The target was the RNA polymerase sigma-70 domain-containing protein from Peptostreptococcaceae.

Target sequence: MVDITFVNKAGEMTLNSSKIEDILKMMADFEYVKDITDSIKQNNIMVFDCKLDKSAFKYEEPDGEFYDDIEVDEDYFQVMFEDIKEYIKDVCDHIEDDFREEYKYDSIRVHSEIYNLDETFTEVSFVMSISFKDIKRLELMDLTKLVAKRQLEGSSKYFN

Starting minibinder sequence: MTKKKIFRIILRMQRIIRFIFRLLFLMESKKKNGKKISPKQYRFFSYLLSKYLEEYEELAEELE

In silico complex, binder last:
């Protein structure tokens, strides 16, 4: 866990990444959120490894016959993939707006990169970065992509 | 009902509407391109549309 300190409109504020982890768990349909901020050693940026709860994919499916039909129809998989990408973006935008209001700091930015999503839609994992400094969105995106790549390589070997 | 819960309900409803439109556009695109939707796929897509519309109505009632 990491403490970060920044100056907002009301003065100096200190936030703990473990407390932010707990808040994030209540803000969306996550199966889990894990604080991985220590792994990146960046000032005033928090990073979380996230997995969507299965309720976020409320696609009722009949037996295995449905997946056989879906395997033949790549267009439907694209529909589902775009839906999940937009949901995660909406969650990030909501968190960003909420945190800007709560912590009175308009430079807060939230960005996510999906690193585990396949055609079976059994798991959706992504890295979420939250910046508490005036950083360019492209720079935050590049950091988030780097972390997501590392999570994919490490997570696939040791995760059940 | 809290503002947080209302916001989550609205976001869910917006997501449902976008998904319904994408699915309808997929079905129309297949029709225009001369591709046939199998009876099994048609039943499944119709089922999904029905389930999402049902959820949308339930969420709308919660906003009341």

No experiment stands behind the structures and binding outcomes described here; all are computed predictions.

The first variant of the binder, R8V+R15L+F45N, was far inferior to the starting design by the score. On the binder's first helix, R8 had formed a salt bridge with target D29, while R15 had paired with target D83, lain against Y87 and hydrogen-bonded to the backbone of A56. On its second helix, F45 had rested on target Y76. The replacements removed positive charges and an aromatic ring together, and the variant could not be placed reliably on the target, so the loss could not be assigned to any one position.

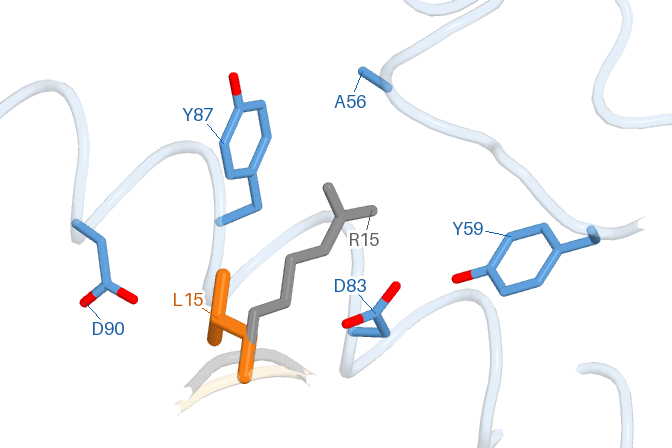
Binder replacement R15L, superimposed on the earlier pose, with the old side chain in gray, the new one in orange and target residues, including A56, D83 and Y87, in blue. Each close-up shows one of several predicted models, with close polar atoms joined by dashes; the discussion ignores those that don't recur across predictions.

R15Q alone decreased predicted affinity sharply. Glutamine can donate hydrogen bonds, but it is shorter than arginine and cannot form a salt bridge with target D83. No dependable binding geometry emerged, which suggested that the starting interface relied heavily on the charge or reach of this arginine.

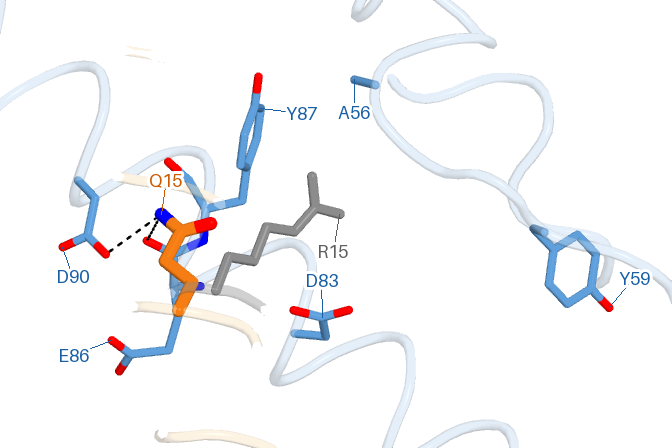
Binder replacement R15Q beside target A56, D83, E86 and Y87.

R18I+L26T+E55W also brought a large decrease in predicted affinity. In the first helix, binder R18 had bridged target E86 and D90, and binder L26 had nestled against target D75, Y76 and V79. Binder E55, in the second helix, had no lasting partner. Isoleucine cannot pair with carboxylates, and threonine offers less nonpolar surface than leucine, so either replacement could have contributed, although the modelled complex was too uncertain to tell.

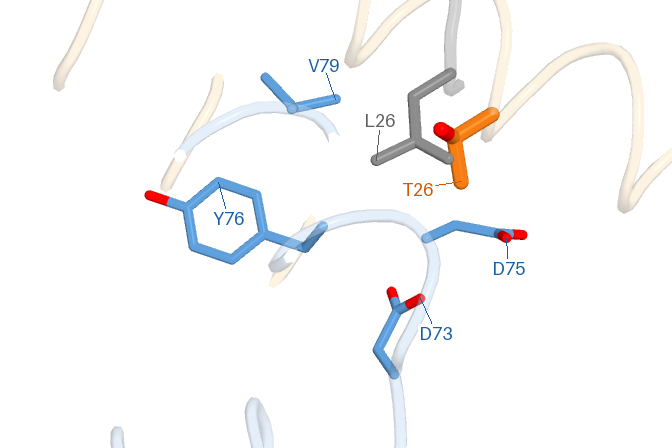
Binder replacement L26T, superimposed on the earlier pose near target D75, Y76 and V79.

With R8K, predicted affinity was essentially unchanged. Lysine made the same salt bridge to target D29 as arginine had, so either cation appeared able to serve this loop residue. The starting design remained the running best.

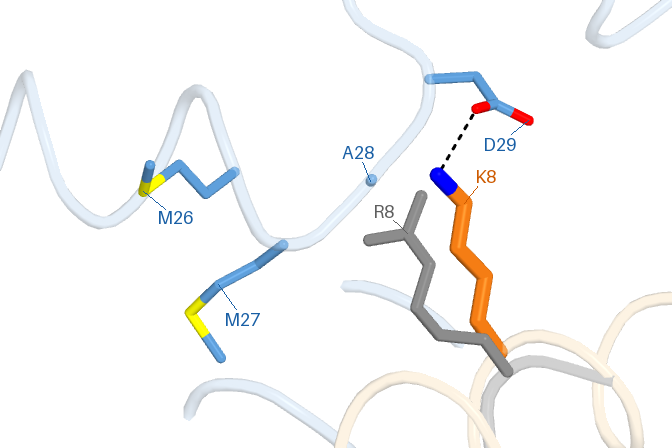
Binder replacement R8K beside target M26, M27, A28 and D29.

The variant F7T+R8W+F19E+F44W was inferior by the score, and by a wide margin. Binder F7 had contacted target H94, binder F19 had covered target V79 and D83, and binder F44 had sat among target F66, I70 and Y76. No trustworthy arrangement was found for the variant. Losing the charge opposite target D29 and placing a glutamate near target D83 were both plausible liabilities, but their effects could not be separated from those of the other replacements.

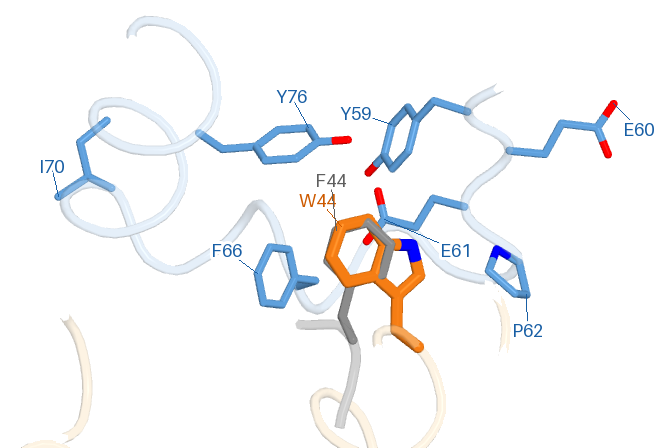
Binder replacement F44W among target P62, F66, I70 and Y76.

Predicted affinity decreased with F44N alone. A small polar amide took the place of the ring that had joined the binder's second helix to target F66, I70 and Y76, and the binding mode became uncertain. This largely aromatic patch appeared to need a substantial hydrophobic partner.

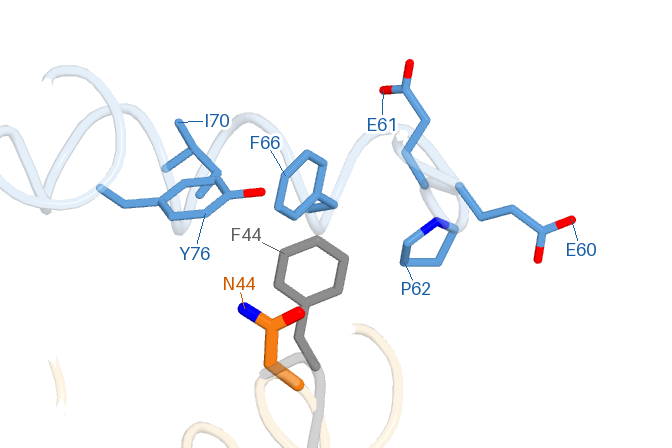
Binder replacement F44N, superimposed on the earlier pose near target F66, I70 and Y76.

Q41R+F45Y was superior by the score and became the running best. Binder Q41, in the second helix, had hydrogen-bonded to target D73. Arginine turned that contact into a salt bridge, lay against target I70 and reached the backbone of target E71 with a hydrogen bond. Binder Y45 preserved the aromatic contact with target Y76, and binder R8 gained a contact with target A28. A long cation suits such an acidic loop, which made Q41R the more obvious explanation, but neither replacement was tested alone.

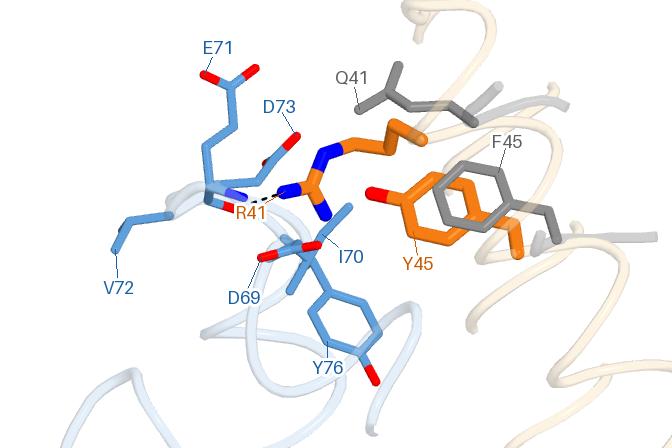
Binder replacements Q41R+F45Y beside target I70, E71, D73 and Y76.

On this new background, R22F+F44L decreased predicted affinity. Binder R22, in the first helix, had touched target V79 and paired with E86, whereas phenylalanine there found no stable partner. Binder F44 had contacted target F66, Y67, I70 and Y76; leucine kept only F66 from that group and met V72 and D75 instead. The binder shifted, and its R15 lost the hydrogen bond to the backbone of target A56. New contacts, including a salt bridge from binder R12 to target D83, evidently did not compensate.

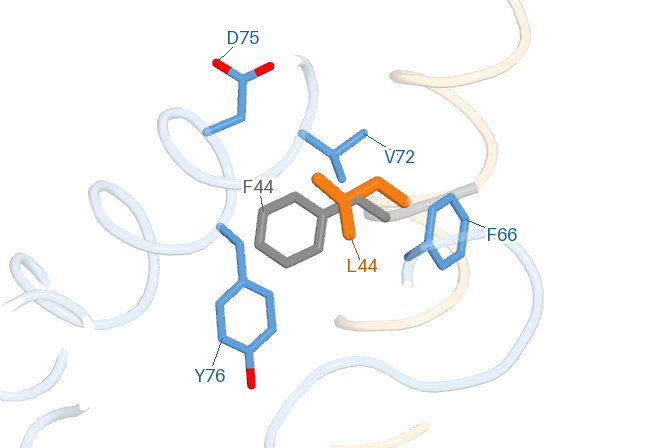
Binder replacement F44L near target F66, V72, D75 and Y76, with the old binder superimposed on the new pose.

R18K+K51I proved far inferior by the score. Binder R18 had paired with target E86 and D90, and binder K51, in the second helix, had leaned on target Y59. The variant had no well-defined placement, even though position 18 stayed positive. Lysine may have been unable to span the carboxylates as the broad guanidinium group did, but the replacement at position 51 could equally have been responsible.

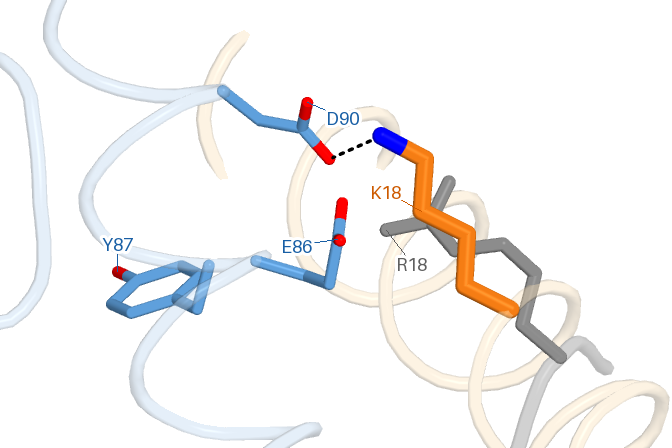
Binder replacement R18K beside target E86, Y87 and D90.

R15Q, now made in the presence of Q41R+F45Y, decreased predicted affinity. This time a complex was modelled, but with the binder displaced. The glutamine gave up target A56 and D83, stayed against Y87, and hydrogen-bonded to D90 and the backbone of E86, while binder R12 paired with target D83. Binder F19 lost contact with target M80, as did binder L26 with target D75. The arginine thus seemed to help hold the first helix in register.

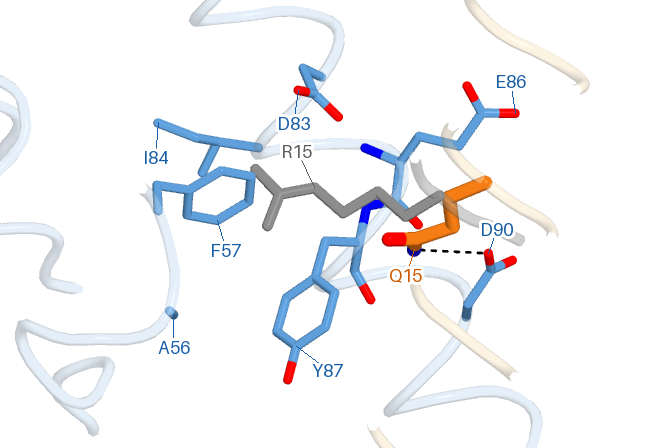
Binder replacement R15Q among target A56, D83, E86, Y87 and D90.

A steep decrease in predicted affinity followed R8I. Binder R8 had touched target A28 and formed a salt bridge with D29, and with a branched, uncharged side chain in its place no reliable complex was obtained. Since lysine had been tolerated earlier, the likely requirement was a positive charge on a long, flexible chain.

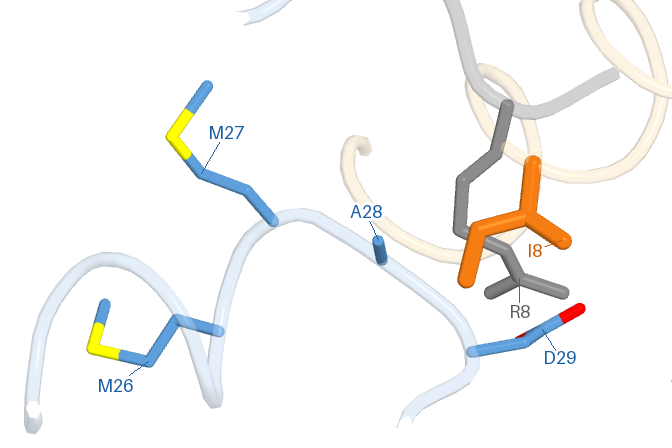
Binder replacement R8I beside target M26, M27, A28 and D29.

R8K, repeated on the running best, increased predicted affinity and was carried forward. The lysine kept the salt bridge to target D29 but not the contact with A28. Elsewhere, binder R18, F19 and K40 gained contacts with target E86, Y59 and D68, respectively, while the losses included the salt bridge from binder K30 to target D73 and the hydrogen bond from binder R41 to target E71. These exchanges did not clearly explain why a previously neutral replacement now helped.

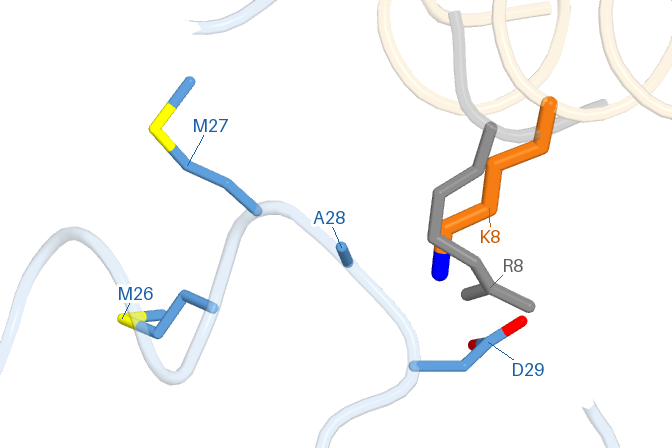
Binder replacement R8K and the target segment from M26 to D29.

By the score, F7L+K8I+L11M+R15Y was greatly inferior. All the replacements lay in the first helix, where binder F7 had met target H94 and binder L11 had rested against target Y87 and D90. The variant lacked the cations that had paired with target D29 and D83, and its position on the target was unresolved. The result agreed with the earlier cost of isoleucine at position 8, but said little about the milder replacements at positions 7 and 11.

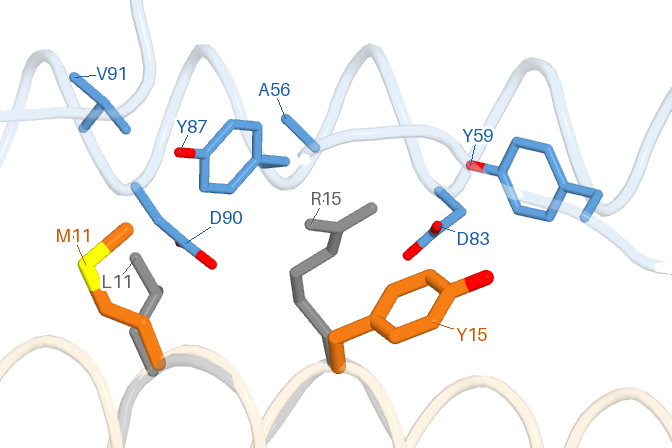
Binder replacements L11M+R15Y, superimposed on the earlier pose near target D83, Y87, D90 and V91.

K4Y+R15Q+L48V increased predicted affinity, and all three replacements entered the running best. Near the start of the first helix, binder K4 had only grazed target M26, whereas tyrosine lay against both M26 and M27, whose flexible, sulfur-containing side chains suit an aromatic ring. Binder Q15 now stayed at the arginine's site, touching target Y87 and hydrogen-bonding to D83 and the backbone of A56. In the second helix, binder L48 had contacted target E60 and Y76, and the smaller valine merely brushed Y76. Binder K3 also gained a salt bridge with target D98. Added anchoring at the start of the first helix may have made a neutral residue acceptable at position 15, although the contribution of each replacement remained unknown.

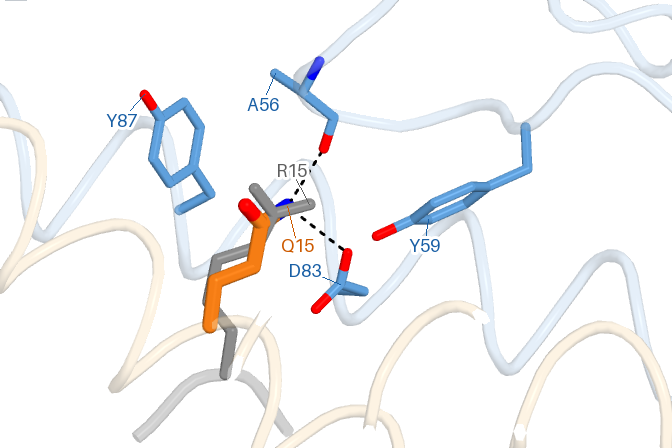
Binder replacement R15Q beside target A56, Y59, D83 and Y87.

For K3Y+R12L+R22Y, predicted affinity decreased greatly. Binder K3 and R22 had formed salt bridges with target D98 and E86, respectively, and binder R12 had hydrogen-bonded to target Y59 and the backbone of A56. No convincing complex remained. Stripping so much positive charge from the first helix probably spoiled its match to the acidic surface opposite, though the bulk of the new rings might also have interfered.

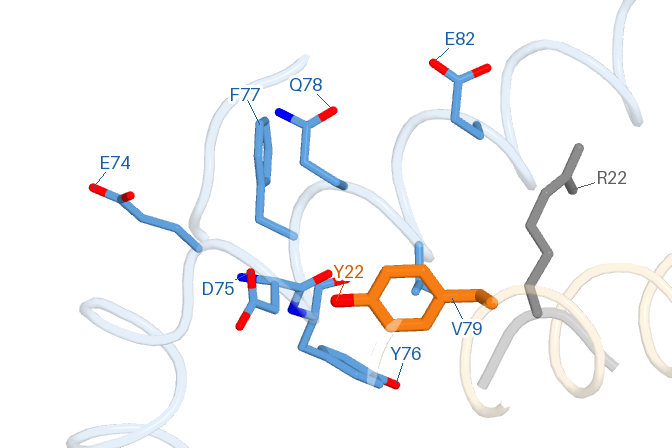
Binder replacement R22Y, superimposed on the earlier pose near target D75, Q78, V79 and E82.

The variant F7K+I10Q+Q14K+K35R was superior by the score and was retained. Binder Q14, in the first helix, had made only glancing contact with target D90 and H94, while lysine there lay against D90 and formed a salt bridge with it. Binder F7 had most recently touched target M27 and D98, and its successor rested on H94 instead. Neither binder position 10, in the same helix, nor position 35, in the loop, made a persistent target contact before or after. The new ion pair and the greater positive charge offered a reasonable explanation, but no variant isolated either.

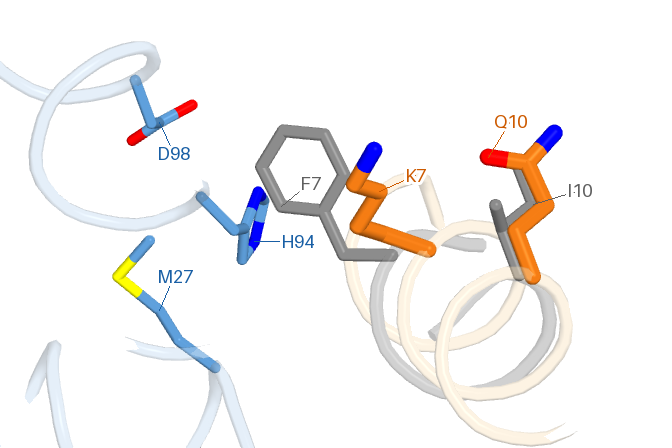
Binder replacements F7K+I10Q with target M27, H94 and D98.

This variant was the best overall and far superior to the starting design by the score. It carried K4Y+F7K+R8K+I10Q+Q14K+R15Q+K35R+Q41R+F45Y+L48V, and its interface was predicted with confidence.

Final minibinder sequence: MTKYKIKKIQLRMKQIIRFIFRLLFLMESKKKNGRKISPKRYRFYSYVLSKYLEEYEELAEELE

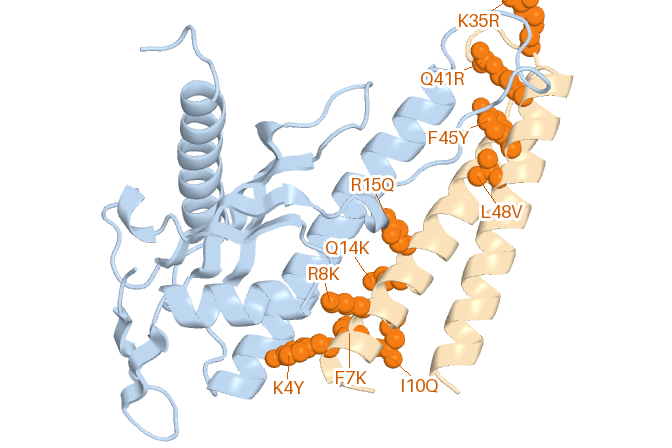
The whole final complex, with the target in pale blue, the binder in pale orange and the side chains that differ from the start as orange spheres.

Taken together, the predictions favored a binder that lined the target's acidic surface with long, positively charged side chains. In the first helix, binder K3 paired with target D98, K8 with target D29, K14 with target D90, R18 with target E86 and D90, and R22 with target E86. In the second, binder K40 paired with target D68, and R41 with target E71 and D73. The case for a cation was clearest at position 8, where lysine or arginine served and isoleucine did not. Binder position 15 favored a hydrogen-bond donor able to reach both target D83 and the backbone of A56. Arginine was preferred there in direct comparisons, and glutamine was accepted only alongside K4Y+L48V.

Between these charges, the favored design supplied hydrophobic and aromatic surfaces: binder Y4 on target M26 and M27, F19 on the target patch around V79 and M80, L23 and Y45 on target Y76, L26 on target V79, and F44 against target F66 and Y76. The predictions disfavored a small polar residue at binder position 44, as well as combinations that traded salt-bridging cations for nonpolar or aromatic side chains. Both R8K and R15Q fared differently as the surrounding sequence changed, so a predicted preference at one position was best judged within the interface that supported it.